# Side-chain edits in a nanobody against a KRAB domain-containing protein

The target was a KRAB domain-containing protein from Amniota: MEVLSFEDVAVYFTEWEGSLLDPSQKALYRDVMLDNYENIASLEFLIPKPDLVAQLEQGKEPWVSVNWPRTNERVS

The starting nanobody, numbered sequentially like the target, was: QVQLQESGGGLVQAGGSLRLSCAASGHDSSLNIMGWFRQAPGKEREFVGAINLDNDRTSYADSVKDRFTISRDNAKNTVYLEMNNLKPEDTAVYYCAAADILFYLLSGRRLEWYWGQGTQVTVSS

All structures and binding outcomes described here came from computation, and none was measured.

## 1. Positions 104 and 111

The first step made two edits in the binder's CDR3: Y to W at position 104 and L to R at position 111. Y104 had no consistent target contact, and L111 only grazed target E17.

The modelled interface improved, and this design became the reference, the best so far and the basis for further edits. W104 packed against target F13, while R111 formed a salt bridge with target E17. Either the larger aromatic surface or the complementary charge could have been responsible.

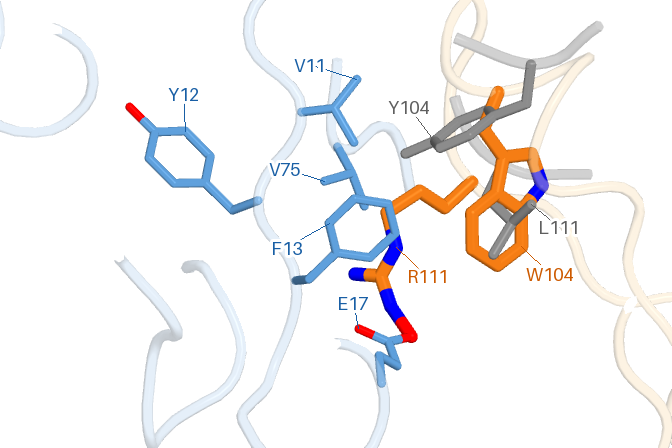
Y104W and L111R near target V11, Y12, F13 and E17, with old side chains gray, new ones orange and target residues blue. Only one of the repeated predictions is pictured each time, with dashes for its possible hydrogen bonds; the description keeps to bonds found in a majority of the models.

## 2. Position 33

In CDR1, the edit was I to V at position 33, where the isoleucine rested against target L20.

The modelled interface held steady, and the reference was kept. Valine still reached L20, so the extra carbon of isoleucine appeared dispensable.

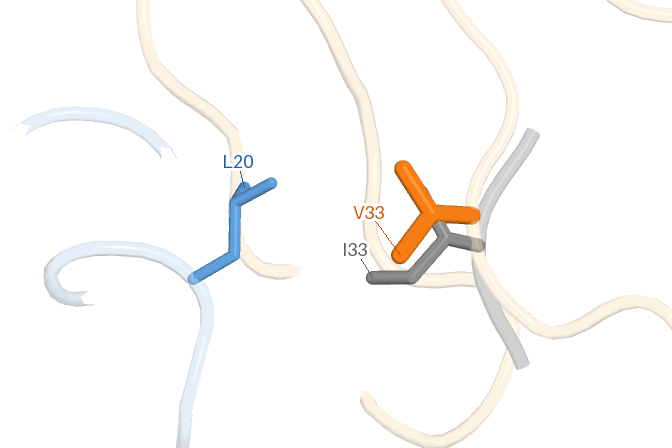
I33V beside target L20.

## 3. Position 58

This step changed T to I at position 58 in CDR2. The threonine made only glancing contact with target L20.

No appreciable change followed in the modelled interface, so the edit was dropped. Isoleucine was just as peripheral, probably leaving its added hydrophobic surface unused.

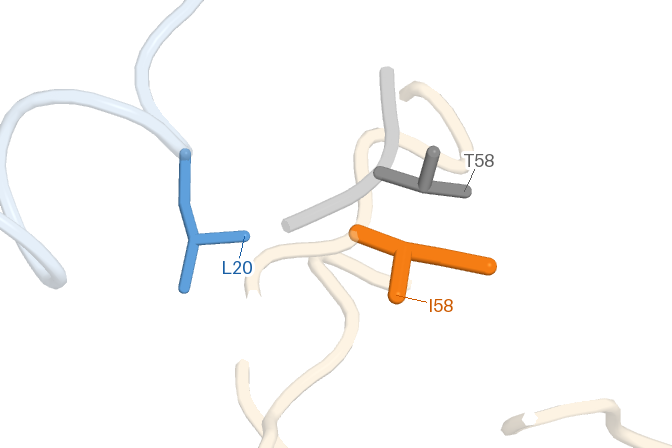
T58I with target L20.

## 4. Positions 104 and 106

Two CDR3 edits came together: W to H at position 104 and L to M at position 106. W104 lay against target F13, whereas L106 had no regular partner.

The modelled interface was essentially unchanged, and neither edit was retained. H104 packed on target V11, and M106 reached target L28. These contacts may have offset the loss at F13.

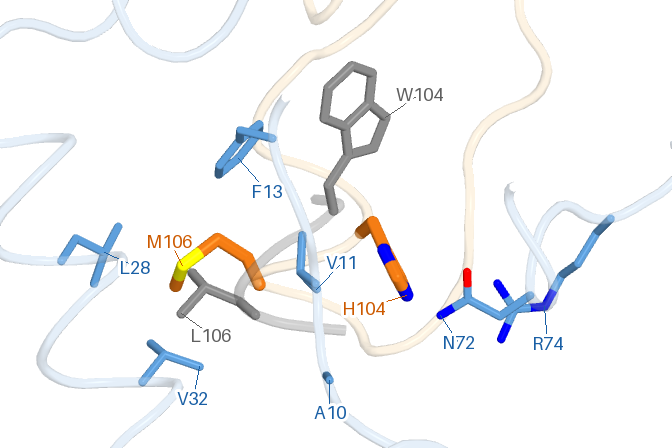
W104H and L106M near target V11, F13, L28 and V32.

## 5. Position 110

The edit was R to Y at position 110, a CDR3 residue with no sustained target contact in this reference.

The modelled interface stayed level, and arginine remained. Tyrosine only brushed target E73. Elsewhere, binder R45 gained packing on target W68 and binder R57 lost it on target D22, an exchange that apparently brought no net benefit.

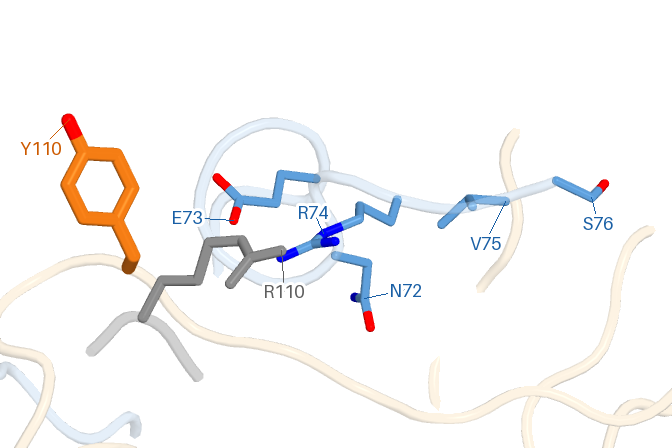
R110Y beside target residues N72 to S76.

## 6. Position 50

In CDR2, the step changed A to P at position 50. The small alanine side chain sat against target W16.

The modelled interface deteriorated sharply, and the edit was rejected. No reliable binding arrangement emerged, so there were no new contacts to interpret. Proline restricts the backbone and lacks an amide hydrogen, and it may have distorted the strand facing W16.

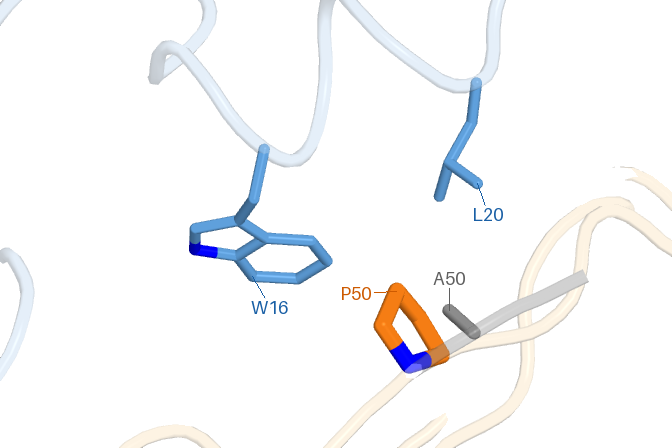
A50P with target W16 and L20.

## 7. Position 57

The edit was R to V at position 57 in CDR2, where arginine lay across target L20 and D22.

This time the modelled interface deteriorated, and the reference stood. Valine kept only the L20 contact. Binder W113 gained packing on target E17, but binder N55 lost its hydrogen bond to the backbone of L20. Valine branches close to the main chain, which may have disturbed the neighbouring part of CDR2.

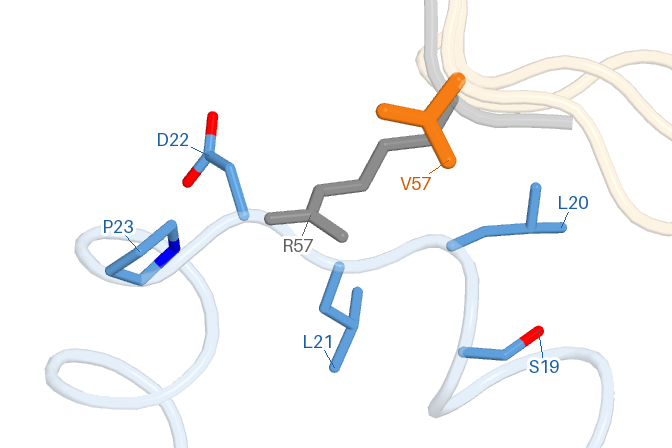
R57V beside target S19, L20, L21 and D22.

## 8. Position 105

This step changed L to Y at position 105 in CDR3. Leucine occupied a largely hydrophobic patch formed by target V11, F13, L28 and Y29.

The modelled interface neither improved nor deteriorated, and leucine was kept. The binder shifted, leaving tyrosine on L28 alone, while binder F103 took up V11 and binder W104 met L28 and Y29. Neighbouring aromatic residues seemed to compensate by covering much of the patch.

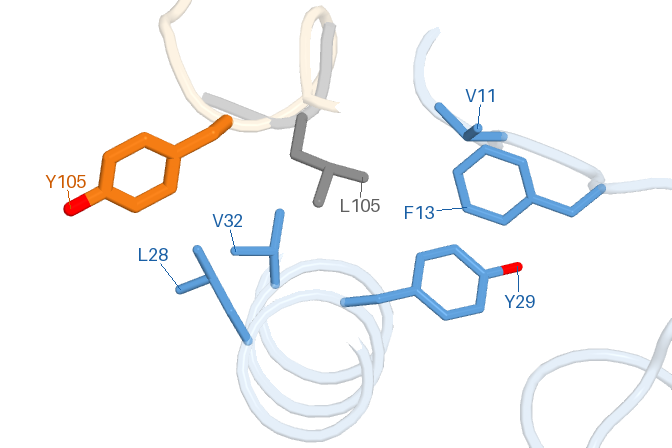
L105Y among target V11, F13, L28, Y29 and V32.

## 9. Position 109

In CDR3, the edit was R to M at position 109. Arginine had no persistent contact with the target.

There was little effect on the modelled interface, and the reference stayed. Methionine found no partner either, although binder L106 gained packing on target L28. Removing the charge apparently mattered little when both flexible side chains went unengaged.

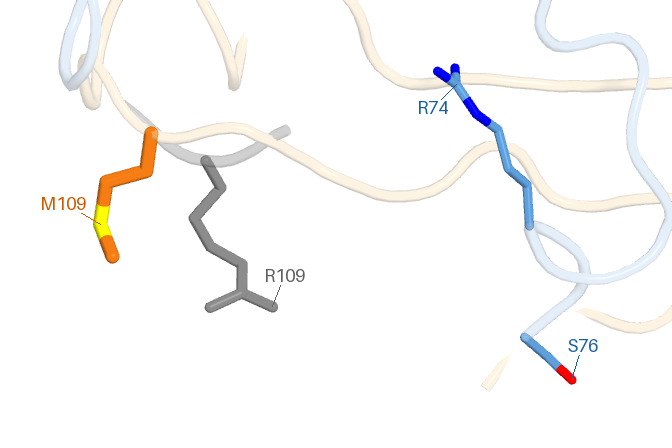
R109M near target R74 and S76.

## 10. Positions 59 and 105

The edits were S to N at position 59 in CDR2 and L to E at position 105 in CDR3. S59 hydrogen-bonded to target S19 and touched target L20; L105 packed on target V11, F13, L28 and Y29.

The modelled interface deteriorated, and both edits were discarded. N59 kept the S19 bond and packed on target W16, but E105 had no lasting contact. The binder moved, bringing its I101 onto target E17 and its L102 onto target Q25. A carboxylate is costly to bury in a hydrophobic patch, making E105 the likelier cause, though the step did not isolate it.

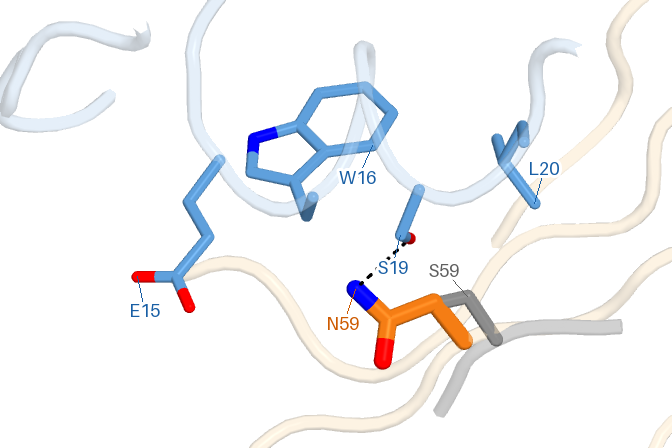
S59N near target E15, W16, S19 and L20.

## 11. Position 109

This step changed R to I at position 109, replacing a CDR3 arginine that had no settled partner.

The modelled interface improved, and the design became the new reference. I109 packed against target E73 as the binder repositioned. Binder L105 gained target Q25, L106 gained target L28, and G108 formed a main-chain hydrogen bond with target A10. The L105 contact with target V11 and the R111 salt bridge to target E17 were lost. Since methionine had not helped, the benefit probably came from isoleucine's compact, branched shape rather than hydrophobicity alone.

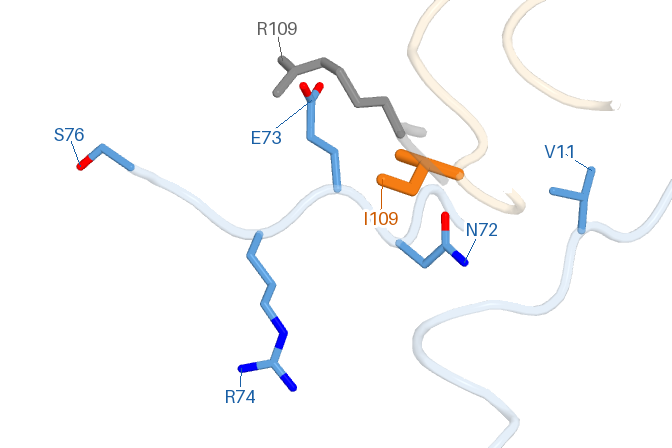
R109I near target V11, N72, E73 and R74.

## 12. Position 109

The next edit was I to L at position 109, where the isoleucine leaned on target E73.

A large deterioration of the modelled interface followed, so isoleucine stayed. Leucine made no stable contact. Binder G108 lost its backbone hydrogen bonds to target A10 and N72, and binder L105 left target Q25. The two isomers differ in where they branch, suggesting that branching next to the backbone helped hold CDR3 in place.

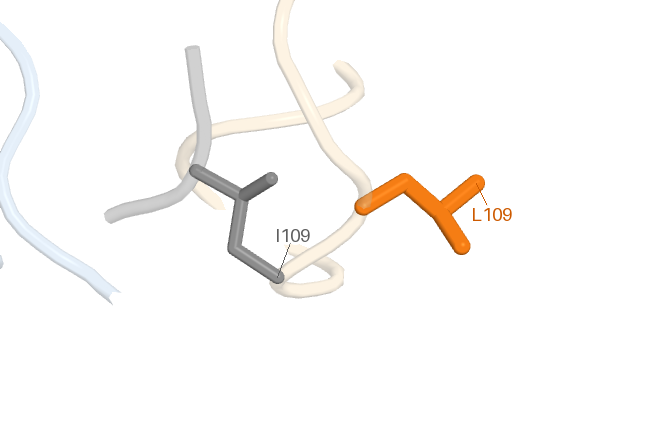
I109L with the old binder overlaid on the new pose, and no target residue near enough to draw.

## 13. Positions 105 and 108

Both edits lay in CDR3: L to S at position 105 and G to T at position 108. L105 packed on target F13, Q25, L28 and Y29, and the G108 backbone hydrogen-bonded to target A10 and N72.

The modelled interface deteriorated severely, and the reference was retained. Both new residues merely skimmed target V32. In the shifted complex, binder W104 lost target V11 and F13, and binder I109 lost target E73. Binder F103 reached target L28, and R111 bonded to target E17 and the Y12 backbone, without making up the deficit. Reduced hydrophobic bulk, lost glycine flexibility or both could explain the result.

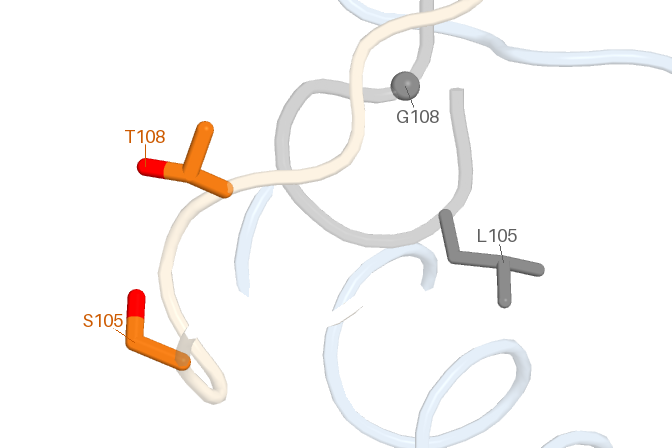
L105S and G108T with the old binder overlaid on the new pose, and no target residue within drawing range.

## 14. Position 104

The edit was W to Y at position 104, restoring the starting CDR3 residue. Tryptophan was packed against target V11 and F13.

The modelled interface deteriorated, and tryptophan was kept. Tyrosine held both contacts and added packing and a hydrogen bond at target Y12, the bond going to its backbone. However, binder G108 lost its bonds to target A10 and N72, and binder L105 traded target Q25 for V32. The local gain seemed to cost the rest of the loop its fit.

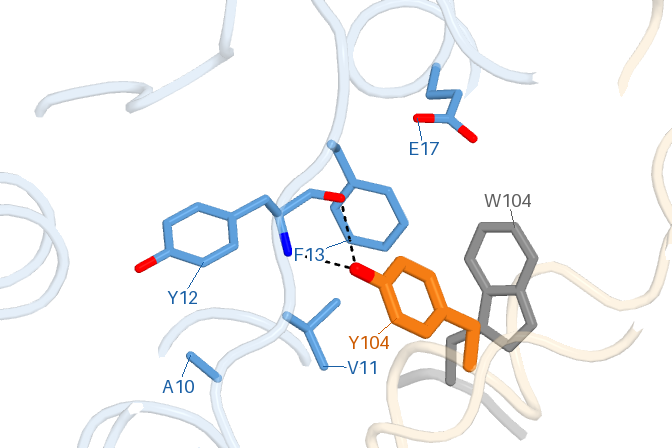
W104Y beside target V11, Y12, F13 and E17.

## 15. Position 105

This step changed L to I at position 105. The CDR3 leucine contacted target F13, Q25, L28 and Y29.

Here the modelled interface improved, making this design the reference. Isoleucine kept F13, L28 and Y29 and exchanged polar Q25 for nonpolar V32, while binder R110 lost packing on target T71. The more hydrophobic surroundings along the target helix probably suited the aliphatic side chain better.

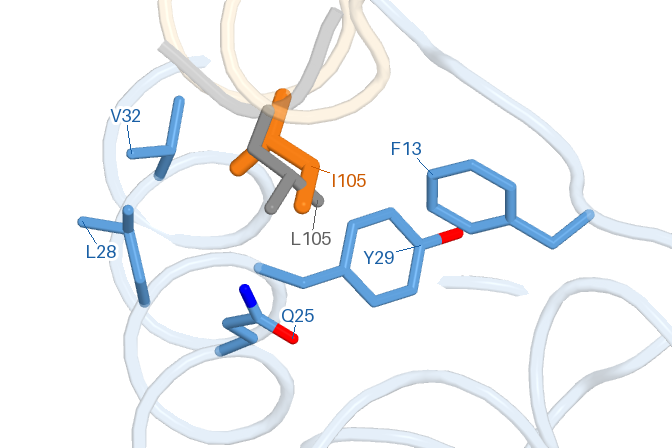
L105I among target F13, Q25, L28, Y29 and V32.

## 16. Positions 107 and 110

The CDR3 edits were S to G at position 107 and R to G at position 110. S107 had no steady partner. In this reference, R110 formed a salt bridge with target E17, packed on target V11 and P69, and hydrogen-bonded to the backbone of target Y12 and P69. Its own backbone bonded to target T71 and N72.

The modelled interface deteriorated greatly, and neither edit survived. Both glycines stayed out of steady contact as the binder shifted. Binder N55 gained a bond to the target L20 backbone, but G108 lost target N72, and I109 and R111 both lost target E73. Removal of the arginine network was the likely cause, although extra flexibility at 107 may have contributed.

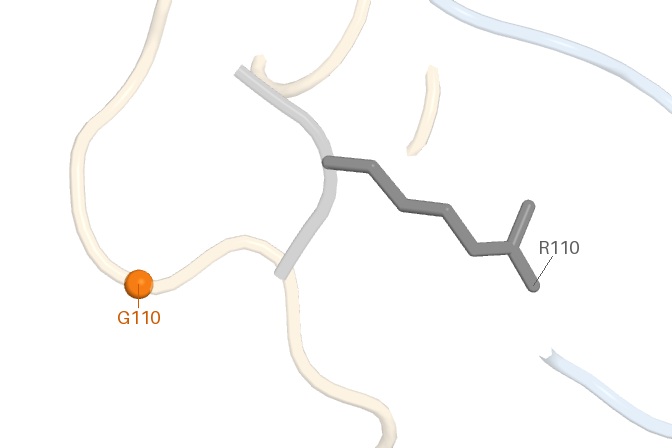
R110G with the old binder overlaid on the new pose, and no target residue close enough to show.

## 17. Position 108

The edit was G to R at position 108, where the CDR3 backbone hydrogen-bonded to target N72.

The modelled interface deteriorated markedly, so glycine remained. Arginine packed on target V9, V32 and N36, hydrogen-bonded to N36 and formed a salt bridge with target D35. Yet the N72 bond disappeared, and binder R57, W104 and I109 lost target L20, V11 and E73, respectively. Accommodating a side chain here probably displaced more valuable contacts.

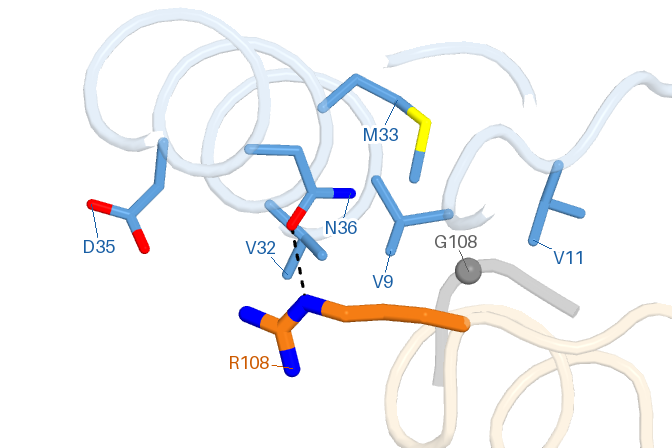
G108R near target V9, V32, D35 and N36.

## 18. Positions 102 and 108

This step combined L to K at position 102 with G to Y at position 108, both in CDR3. L102 rested on target Q25, and the G108 backbone bonded to target N72.

The result was a steep deterioration of the modelled interface, and the reference stood. K102 found no partner, while Y108 packed on target V9 and N36 and hydrogen-bonded to N36. Binder S59 and W104 gained target W16 and E17, respectively, but binder D54 lost its bond to Q25. W104 again lost target V11, and binder I109 lost target E73. That echo of step 17 implicated position 108 without clearing the lysine.

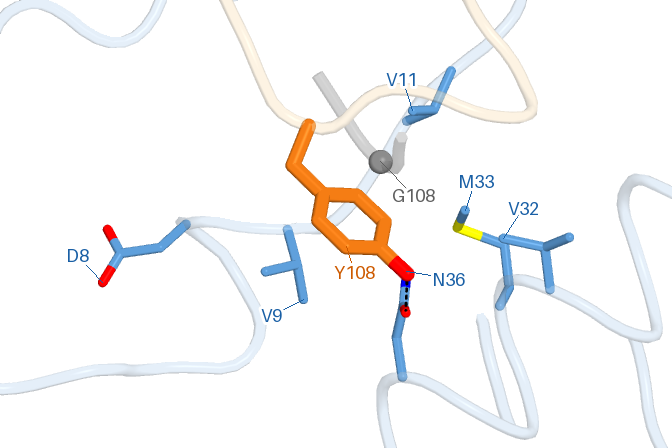
G108Y near target V9, V11, V32 and N36.

## 19. Position 57

In CDR2, the edit was R to G at position 57. Arginine packed on target L20 and D22.

The modelled interface remained much the same, and the reference was kept. Glycine scarcely touched L20, so the arginine contacts appeared expendable. Valine's penalty in step 7, on an earlier reference, was therefore more plausibly due to its shape than to the missing arginine.

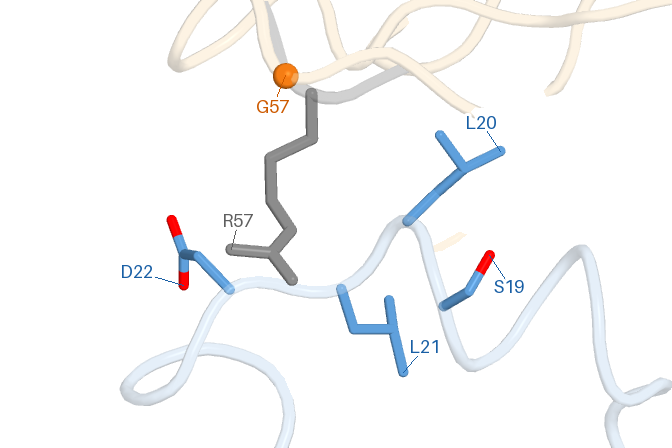
R57G beside target S19, L20, L21 and D22.

## What the predictions favored

The best design came from step 15 and carried Y104W, L105I, R109I and L111R. Its modelled interface was confidently predicted and greatly improved over the start.

Its sequence was: QVQLQESGGGLVQAGGSLRLSCAASGHDSSLNIMGWFRQAPGKEREFVGAINLDNDRTSYADSVKDRFTISRDNAKNTVYLEMNNLKPEDTAVYYCAAADILFWILSGIRREWYWGQGTQVTVSS

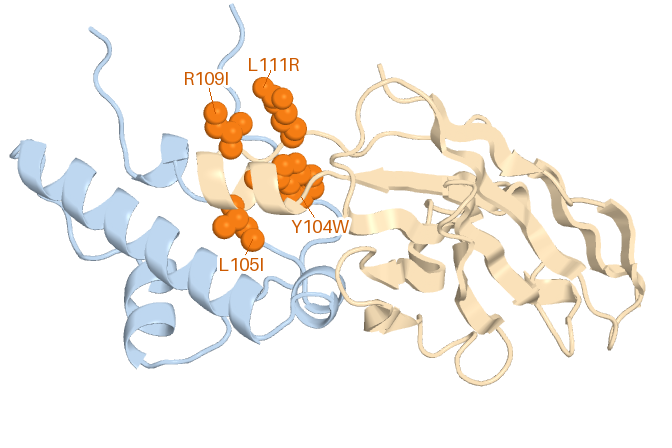
The final complex, with the target pale blue, the binder pale orange and side chains differing from the start as orange spheres.

The predictions favored hydrophobic cover for target V11, F13, L28, Y29 and V32. Tryptophan at binder position 104 and isoleucine at 105 supplied it, supported by I101 and L106. Designs with serine or glutamate at 105 fared worse, though each carried a second edit.

Against the target's C-terminal loop, the favored binder residues were glycine at 108, isoleucine specifically at 109, and arginine at 110, which linked that loop to target E17 in the final arrangement. Binder R111 ended up paired with target E73.

Target W16 was enclosed by binder F37, F47, A50 and W113. Binder N52, D54, N55 and S59 provided polar partners for the target stretch from S19 to Q25, and a small aliphatic residue at 33 sufficed for target L20.

The predictions disfavored proline at binder position 50, valine at 57, a return to tyrosine at 104, leucine at 109 and every side chain tried at 108. New local contacts were generally a poor trade when they cost CDR3 its backbone hydrogen bonds to the target.